# Substitutions in a minibinder against a YdhG-like protein

The target is a YdhG-like domain-containing protein from a Flavobacteriaceae bacterium.

Target sequence: MLNPTENYFLRQKEPYQSIMLYIRSLLLKPALGIVEKHKYGIPFYYANNKPLCYLNVLKGTRFVDIAFVKGKELKKEFPILKDYKNRKFTRSLQLEKIEDLDEGAFLSIVRSSIELNQKKIALKQ

Starting binder sequence: MSKQDKLLKKADKLYDEVQKEFKGKDKKILKAMLAYRVLNPNDLDEFEKFLNYVEKLVEKKKKQ

Modelled complex:
């Protein structure tokens, strides 16, 4: 019996399935301590019991959306992060093909997202 | 814990409770509404109002 997350990835069409599985392999490197869960119909990734990011293909788009839930804060350091349809906090890397991935930049964003989940952040003014 | 963190944690909990407590069309609709608000947040006050509404529906369902 497949768990819901494995079933989600099996249902994805190419090229999105291959892109998503590669990103998944990077996120689940043991040293990162990231936990994968199936939430809201898609794969969500957590560190320190707080969400970091999720993987999706938004209806009407032609890219894998690697969406960071604290992306507004992360975009200050990583301007490559993009918005889609005026999301207030979420910012994304958007991949139409695997060659679009800057792996070093991706891992840097992931590490910074984990650091944000570790800190007690005072309310922003 | 930021307000965003608190609300995302509450949304995760409510999503699981809706899946457990509701059936059929009501379950599908509530799960879709939660997913939409989590993936497309516009502001935290509106997100909180929505989550409080869902919480009341879940609590009412549990008491049946």
């Amino acid at each position: 019996m497949l768990n819901p997350t494995e079933n989600y990835f099996l249902r994805q069409k190419e090229p999105y399935q291959s892109i998503m599985l590669y990103i998944r392999s990077l996120l689940l490197k043991p040293a990162l301590g990231i936990v994968e869960k199936h939430k809201y119909g898609i794969p969500f990734y957590y560190a320190n019991n707080k969400p970091l990011c999720y993987l999706n293909v938004l209806k009407g788009t032609r890219f894998v959306d690697i969406a960071f839930v604290k992306g507004k804060e992360l975009k200050k350091e990583f301007p490559i992060l993009k918005d889609y349809k005026n999301r207030k906090f979420t910012r994304s890397l958007q991949l139409e093909k695997i060659e679009d991935l800057d792996e070093g930049a991706f891992l840097s964003i992931v590490r910074s997202s984990i650091e944000l989940n570790q800190k007690k952040i005072a309310l922003k003014q | 814990m930021s307000k965003q963190d608190k609300l995302l944690k509450k949304a995760d909990k409510l999503y699981d409770e809706v899946q457990k407590e509701f059936k059929g069309k009501d379950k599908k609709i509530l799960k879709a509404m939660l997913a939409y608000r989590v993936l497309n947040p516009n502001d935290l006050d509106e997100f909180e109002k929505f989550l409080n509404y869902v919480e009341k529906l879940v609590e009412k369902k549990k008491k049946q």

Nothing here is measured in a lab: structures and outcomes alike are computer predictions.

## 1. P41L

Binder P41 sits in a loop against target F89. How does P41L affect binding?

Very favourably: predicted binding improves greatly, and this mutant becomes the parent sequence. L41 still meets F89 and adds a backbone-to-backbone hydrogen bond with target K88. Elsewhere, binder D12 gains a backbone hydrogen bond to target K39, while binder V38 loses target F44. Replacing proline frees the backbone and restores its amide hydrogen, which probably helps the loop pair with the target.

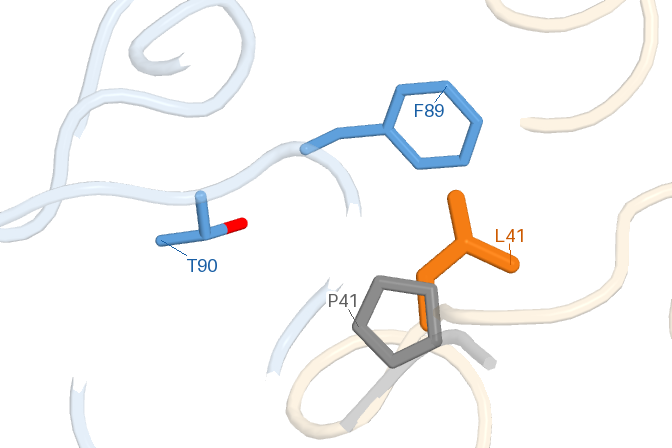
P41L beside target F89 and T90, with the old side chain gray, the new one orange and target residues blue. Dashes in these pictures mark polar contacts in a single prediction; a bond that most other predictions lack is treated as absent in the text.

## 2. A35S

Binder A35, in helix 2, rests against target Y40. If I introduce A35S, does binding go down?

No, predicted binding holds steady, and the parent sequence stays as it is. Serine keeps the contact with Y40, suggesting that another small side chain fits here but that the hydroxyl adds little.

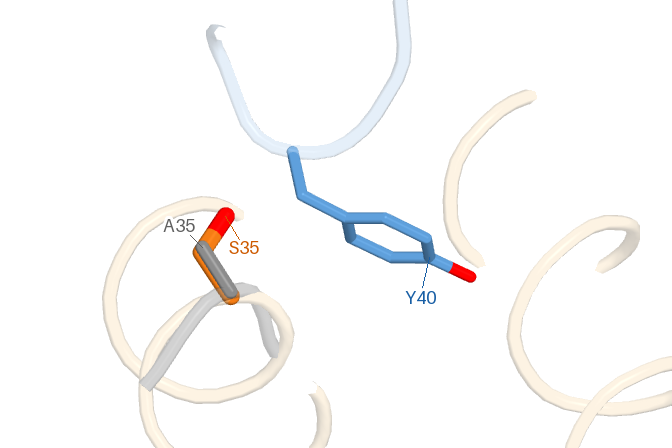
A35S next to target Y40.

## 3. Y15A/N42D

Binder Y15, in helix 1, lies against target K39 and Y40 and hydrogen-bonds to the backbone of Y40 and G41. Binder loop residue N42 touches target K88. Would Y15A/N42D bind better or worse than the parent sequence?

Far worse, by prediction. A15 only grazes target Y40, and D42 merely brushes target N86, K88 and F89. Losing the tyrosine's ring and hydroxyl is a likely cause, though this mutant cannot separate the two substitutions.

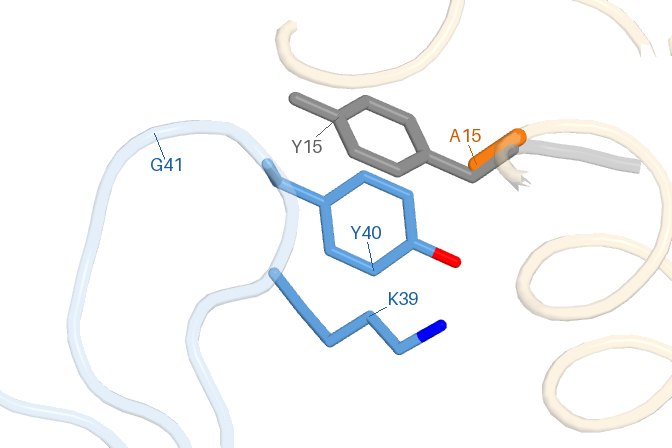
Y15A with target K39, Y40 and G41.

## 4. D12P/L39F

Binder D12, in helix 1, makes backbone hydrogen bonds to target K39 and Y40 and a salt bridge with K39. Binder L39, in helix 2, nestles against target I42, F44 and Y54. Is my colleague right that D12P/L39F binds more poorly?

Yes, the prediction agrees. P12 touches K39 and Y40 without the polar bonds, and binder A11 and Y15 lose hydrogen bonds to Y40. F39 keeps the leucine's partners and adds Y40. Proline may distort helix 1, but the bulkier phenylalanine could also contribute.

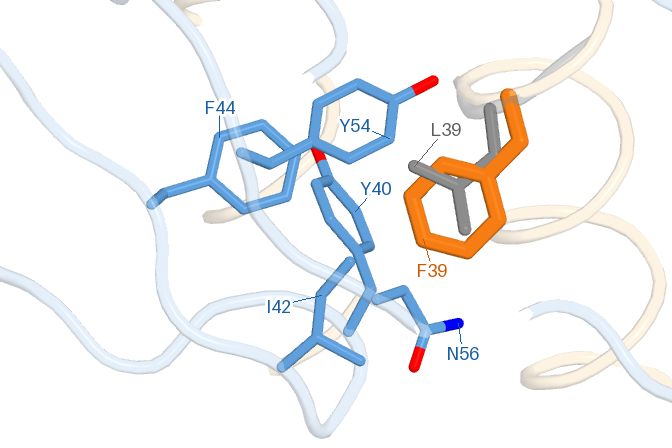
L39F among target Y40, I42, F44, Y54 and N56.

## 5. M1T

M1, at the binder's amino terminus, touches target K50. What is the effect of M1T?

Neutral: predicted binding is essentially unaltered, and the substitution is not kept. Backbone hydrogen bonds appear from T1 to target E73 and from binder L39 to target Y54, while the one from binder D12 to target K39 disappears. These changes may offset one another or simply matter little.

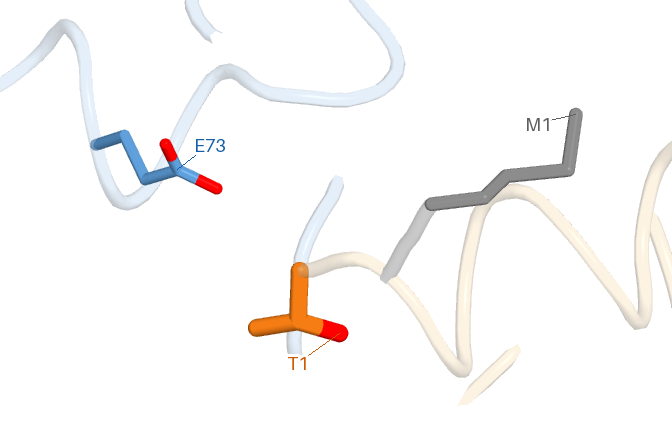
M1T near target E73, with the old binder laid onto the new pose.

## 6. Y15G

Binder Y15 grips the target's K39 to G41 stretch through packing and hydrogen bonds. Does binding drop if I introduce Y15G alone?

Yes, it is predicted to drop sharply. G15 has no lasting target contact. Binder L8 also loses target P51, and binder A11 and D12 lose backbone hydrogen bonds, although binder L34 now reaches target Y40. The tyrosine appears to be an anchor, and glycine may loosen the helix as well.

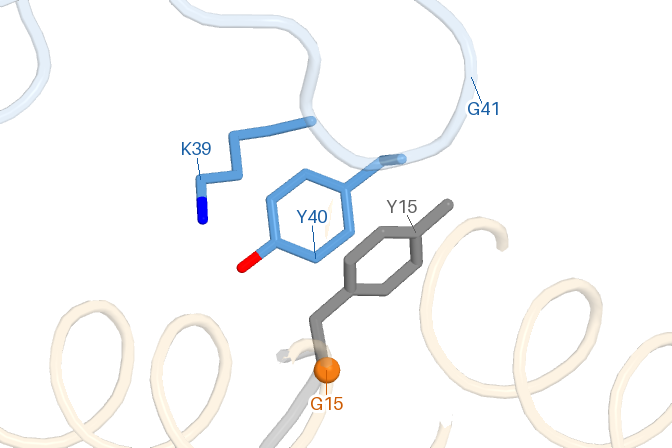
Y15G with target K39, Y40 and G41.

## 7. A35K/L39G

In binder helix 2, A35 touches target Y40, and L39 covers target I42, F44 and Y54. Would A35K/L39G bind more or less tightly than the parent sequence?

Far less tightly, according to the prediction. The mutant cannot be placed reliably on the target, so its contacts are unknown. Glycine plausibly leaves the hydrophobic patch uncovered, and lysine may crowd Y40.

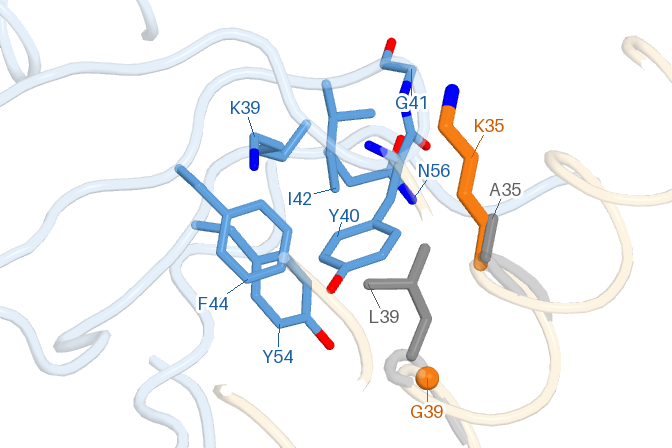
L39G and A35K laid onto the earlier design's pose, near target residues including Y40, I42, F44 and Y54.

## 8. A11N

Binder A11, in helix 1, makes a backbone hydrogen bond to target Y40. Is it true, as my colleague thinks, that A11N weakens binding?

Yes, and the predicted loss is large. N11 hydrogen-bonds to Y40, and binder V38 regains target F44. However, binder Y15 loses its packing with target K39 and its bond to G41, and binder N42 leaves target K88. Asparagine may be too large here, shifting the neighbouring anchor.

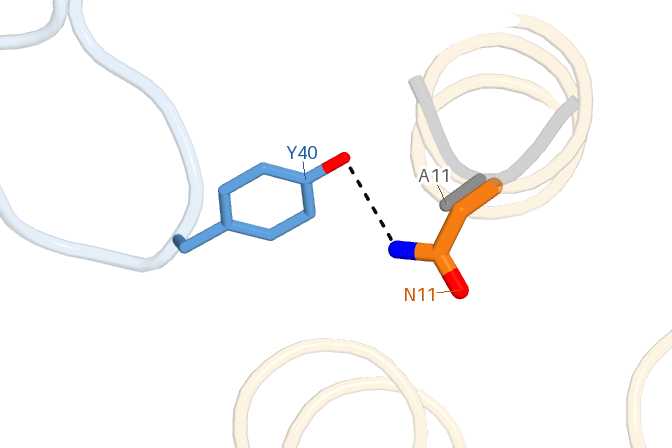
A11N next to target Y40.

## 9. Q4L/A11R

In binder helix 1, Q4 hydrogen-bonds to the backbone of target V69 and touches F89, while A11 bonds to target Y40. What does Q4L/A11R do to binding?

Predicted binding suffers badly, and no dependable arrangement of the complex emerges. Given the result with asparagine, a long arginine at position 11 is a reasonable suspect, though the effect of Q4L is not isolated.

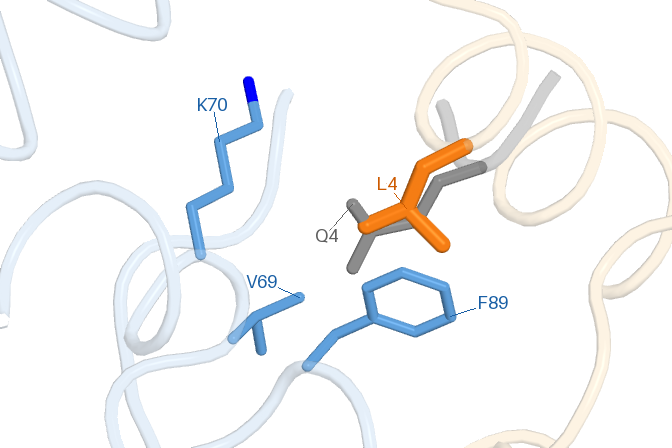
Q4L with target V69, K70 and F89.

## 10. M1F/V38L

Binder M1 touches target K50, and binder V38, in helix 2, touches target Y40. If I make M1F/V38L, does binding fall?

Yes, predicted binding falls. F1 only skims target K124, L38 contacts both Y40 and F44, and binder D12 loses its backbone hydrogen bond to target K39. The neutral M1T mutant loses that bond too, so the contacts offer no clear explanation.

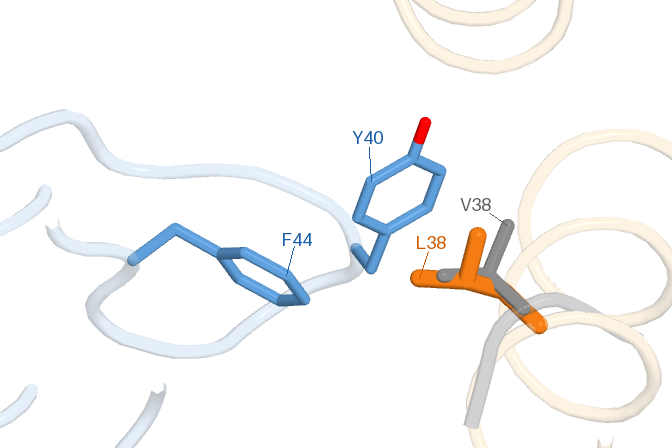
V38L beside target Y40 and F44.

## 11. L8N/L39F

Binder L8, in helix 1, sits against target P51, and binder L39 against target I42, F44 and Y54. Is L8N/L39F better or worse than the parent sequence?

It is predicted to bind far worse, with a placement too uncertain to read contacts from. Polar asparagine probably suits the proline ring less well than leucine does, and it is a poorer helix former. L39F appears in both this and an earlier weakened mutant, so it may share the blame.

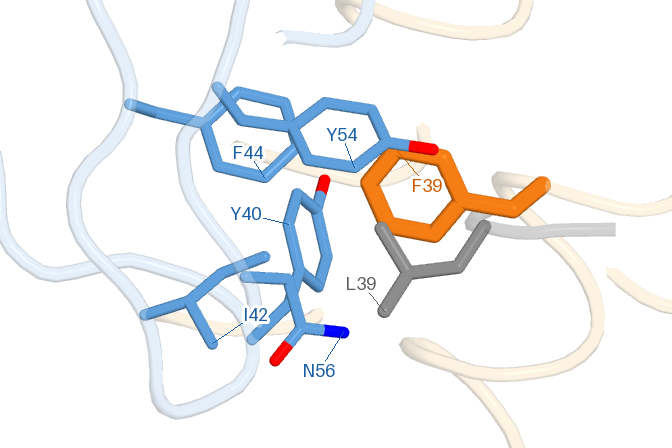
L39F laid onto the earlier design's pose, among target Y40, I42, F44, Y54 and N56.

## 12. Q4M/A11S

Binder Q4 contacts target V69 and F89, and binder A11 has its backbone bond to target Y40. My colleague expects Q4M/A11S to bind more poorly; is that so?

No, it is predicted to bind more strongly, and both substitutions join P41L in the parent sequence. M4 gives up the V69 bond and lies against target K70 and F89. S11 keeps the backbone bond to Y40 and adds a side-chain one. Binder V38 regains target F44, while binder D12 loses its backbone bond to target K39. Flexible methionine may pack well here, and serine may be small enough to bond without crowding, but neither can be credited alone.

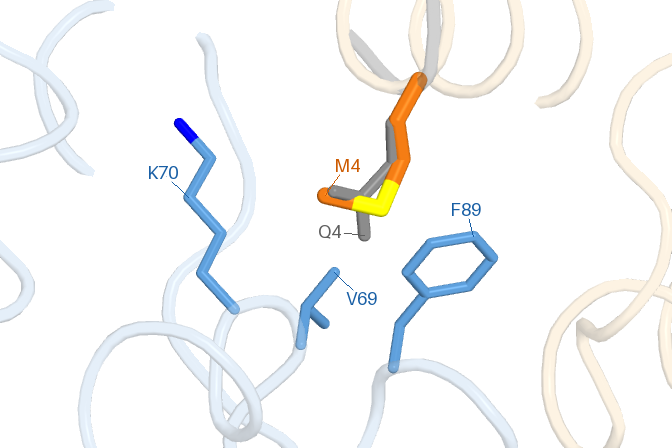
Q4M with target V69, K70 and F89.

## 13. E46K/Y53K

Binder E46 and Y53, in helix 3, make no consistent contact with the target. How would you characterise the effect of E46K/Y53K?

Strongly unfavourable for predicted binding. Neither lysine engages the target, yet binder D12 loses its packing with target Y40, and binder V38 loses target F44. The effect seems indirect: extra positive charge may repel the lysine-rich target or unsettle the binder's fold, as might removing the tyrosine.

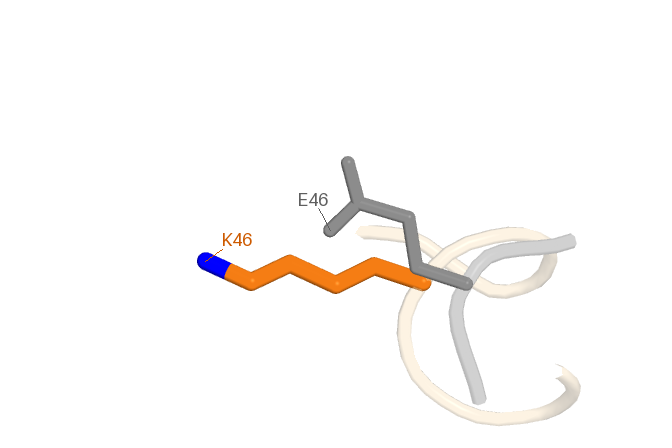
E46K, with no target residue close enough to be drawn.

## 14. K13R/E46K

Binder K13, in helix 1, has no steady partner on the target, and neither does E46. Does binding go down with K13R/E46K?

Yes, predicted binding drops steeply, and the mutant has no trustworthy bound position, so contacts cannot explain the loss. K13R preserves charge, whereas E46K reverses it and is shared with the previous mutant. That makes E46K the likelier cause, though it is not tested alone.

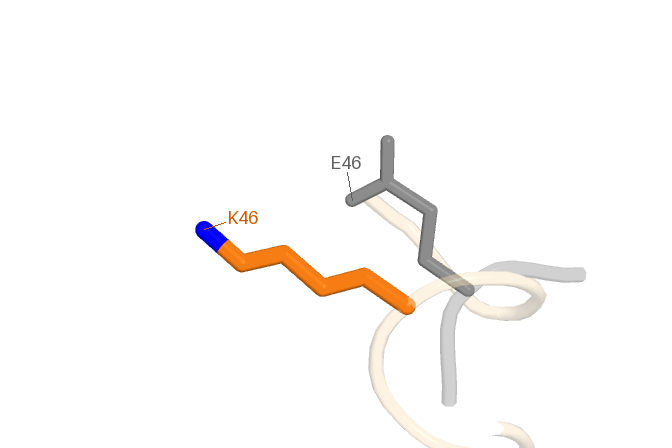
E46K in this mutant, with no target residue near enough to show.

## 15. K20E/R37M

Binder K20, in helix 1, and R37, in helix 2, both lack persistent target contacts. Would K20E/R37M bind better or worse than the parent sequence?

Better, by prediction, and both substitutions are carried forward. Neither new residue holds on to the target, so the contacts do not account for the gain. Lowering the positive charge may ease repulsion, either from the target or within the binder.

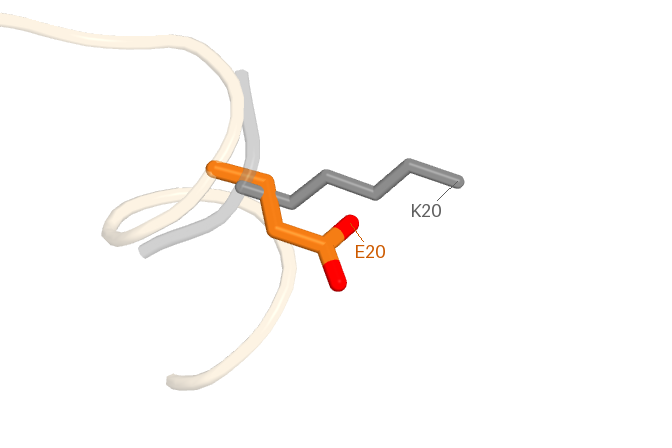
K20E, with no target residue close enough to be drawn.

## 16. Y15L/L44M

Binder Y15 packs and hydrogen-bonds along target K39 to G41, and binder L44, in helix 3, touches target F89. Is my colleague correct that Y15L/L44M binds less well?

Yes, modelled binding is weaker. L15 still touches K39 and Y40 but lacks the tyrosine's hydrogen bonds, and M44 stays on F89. Binder S11 loses its backbone bond to Y40, and binder L41 leaves F89. The decline is milder than in the mutants with alanine or glycine at position 15, suggesting that leucine replaces some of the packing, although L44M clouds the comparison.

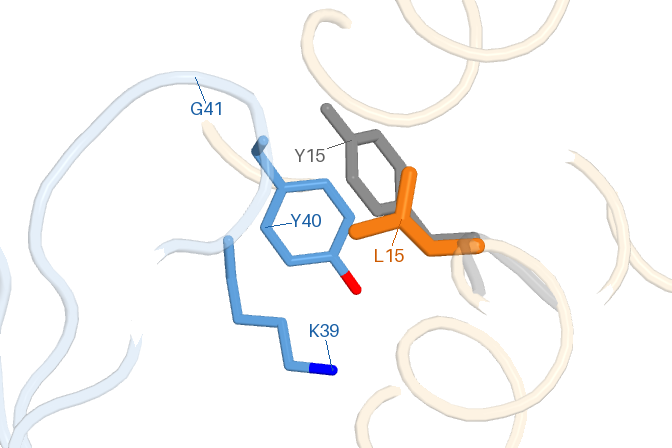
Y15L with target K39, Y40 and G41.

## 17. L8V/L39D

Binder L8 touches target P51, while binder L39 covers target I42, F44 and Y54 and now makes a backbone hydrogen bond to Y54. What effect does L8V/L39D have?

A very unfavourable one: predicted binding is far weaker, and the complex cannot be modelled with confidence. Burying a charged aspartate against the hydrophobic patch is probably costly, and the shorter valine may reach P51 less well.

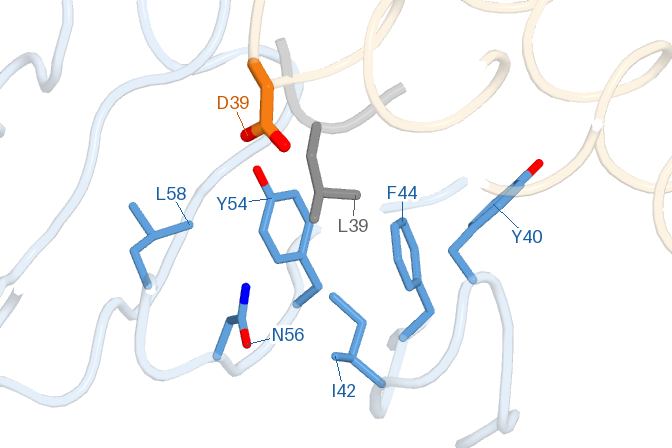
L39D laid onto the earlier design's pose, near target residues including I42, F44 and Y54.

## What does this target want from a binder?

The best design carries Q4M/A11S/K20E/R37M/P41L. It is predicted to bind far better than the starting binder, and its interface is modelled with confidence.

Final binder sequence: MSKMDKLLKKSDKLYDEVQEEFKGKDKKILKAMLAYMVLNLNDLDEFEKFLNYVEKLVEKKKKQ

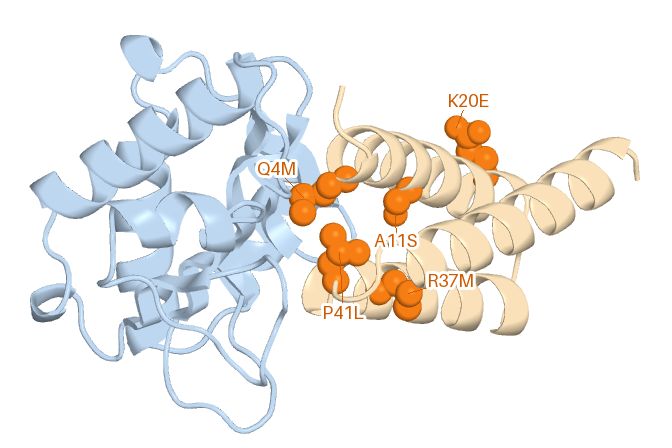
The final complex, with the target pale blue, the binder pale orange and side chains that differ from the start as orange spheres.

The predictions favour a binder that surrounds target Y40. Tyrosine at binder position 15 supplies both packing and hydrogen bonds, D12 bonds to target Y40 and Y46, and binder L34, A35 and V38 add nonpolar contact. Positions 11 and 35 suit small residues such as alanine or serine.

They also favour aliphatic side chains on the target's hydrophobic surfaces: binder L39 on target I42, F44 and Y54, binder L8 on target P51, and binder M4, L41 and L44 around target F89. Leucine in place of proline at position 41 is the one gain traceable to a single substitution. Acidic binder residues complement the target's lysines, with D5 pairing with K50 and K70, and D16 with K39, though neither is varied here.

The predictions argue against removing the tyrosine at binder position 15 or placing a residue as large as asparagine at 11. With less certainty, because the substitutions come in pairs, they also discourage proline at 12, replacing the leucines at 8 and 39, and adding positive charge, even away from the interface.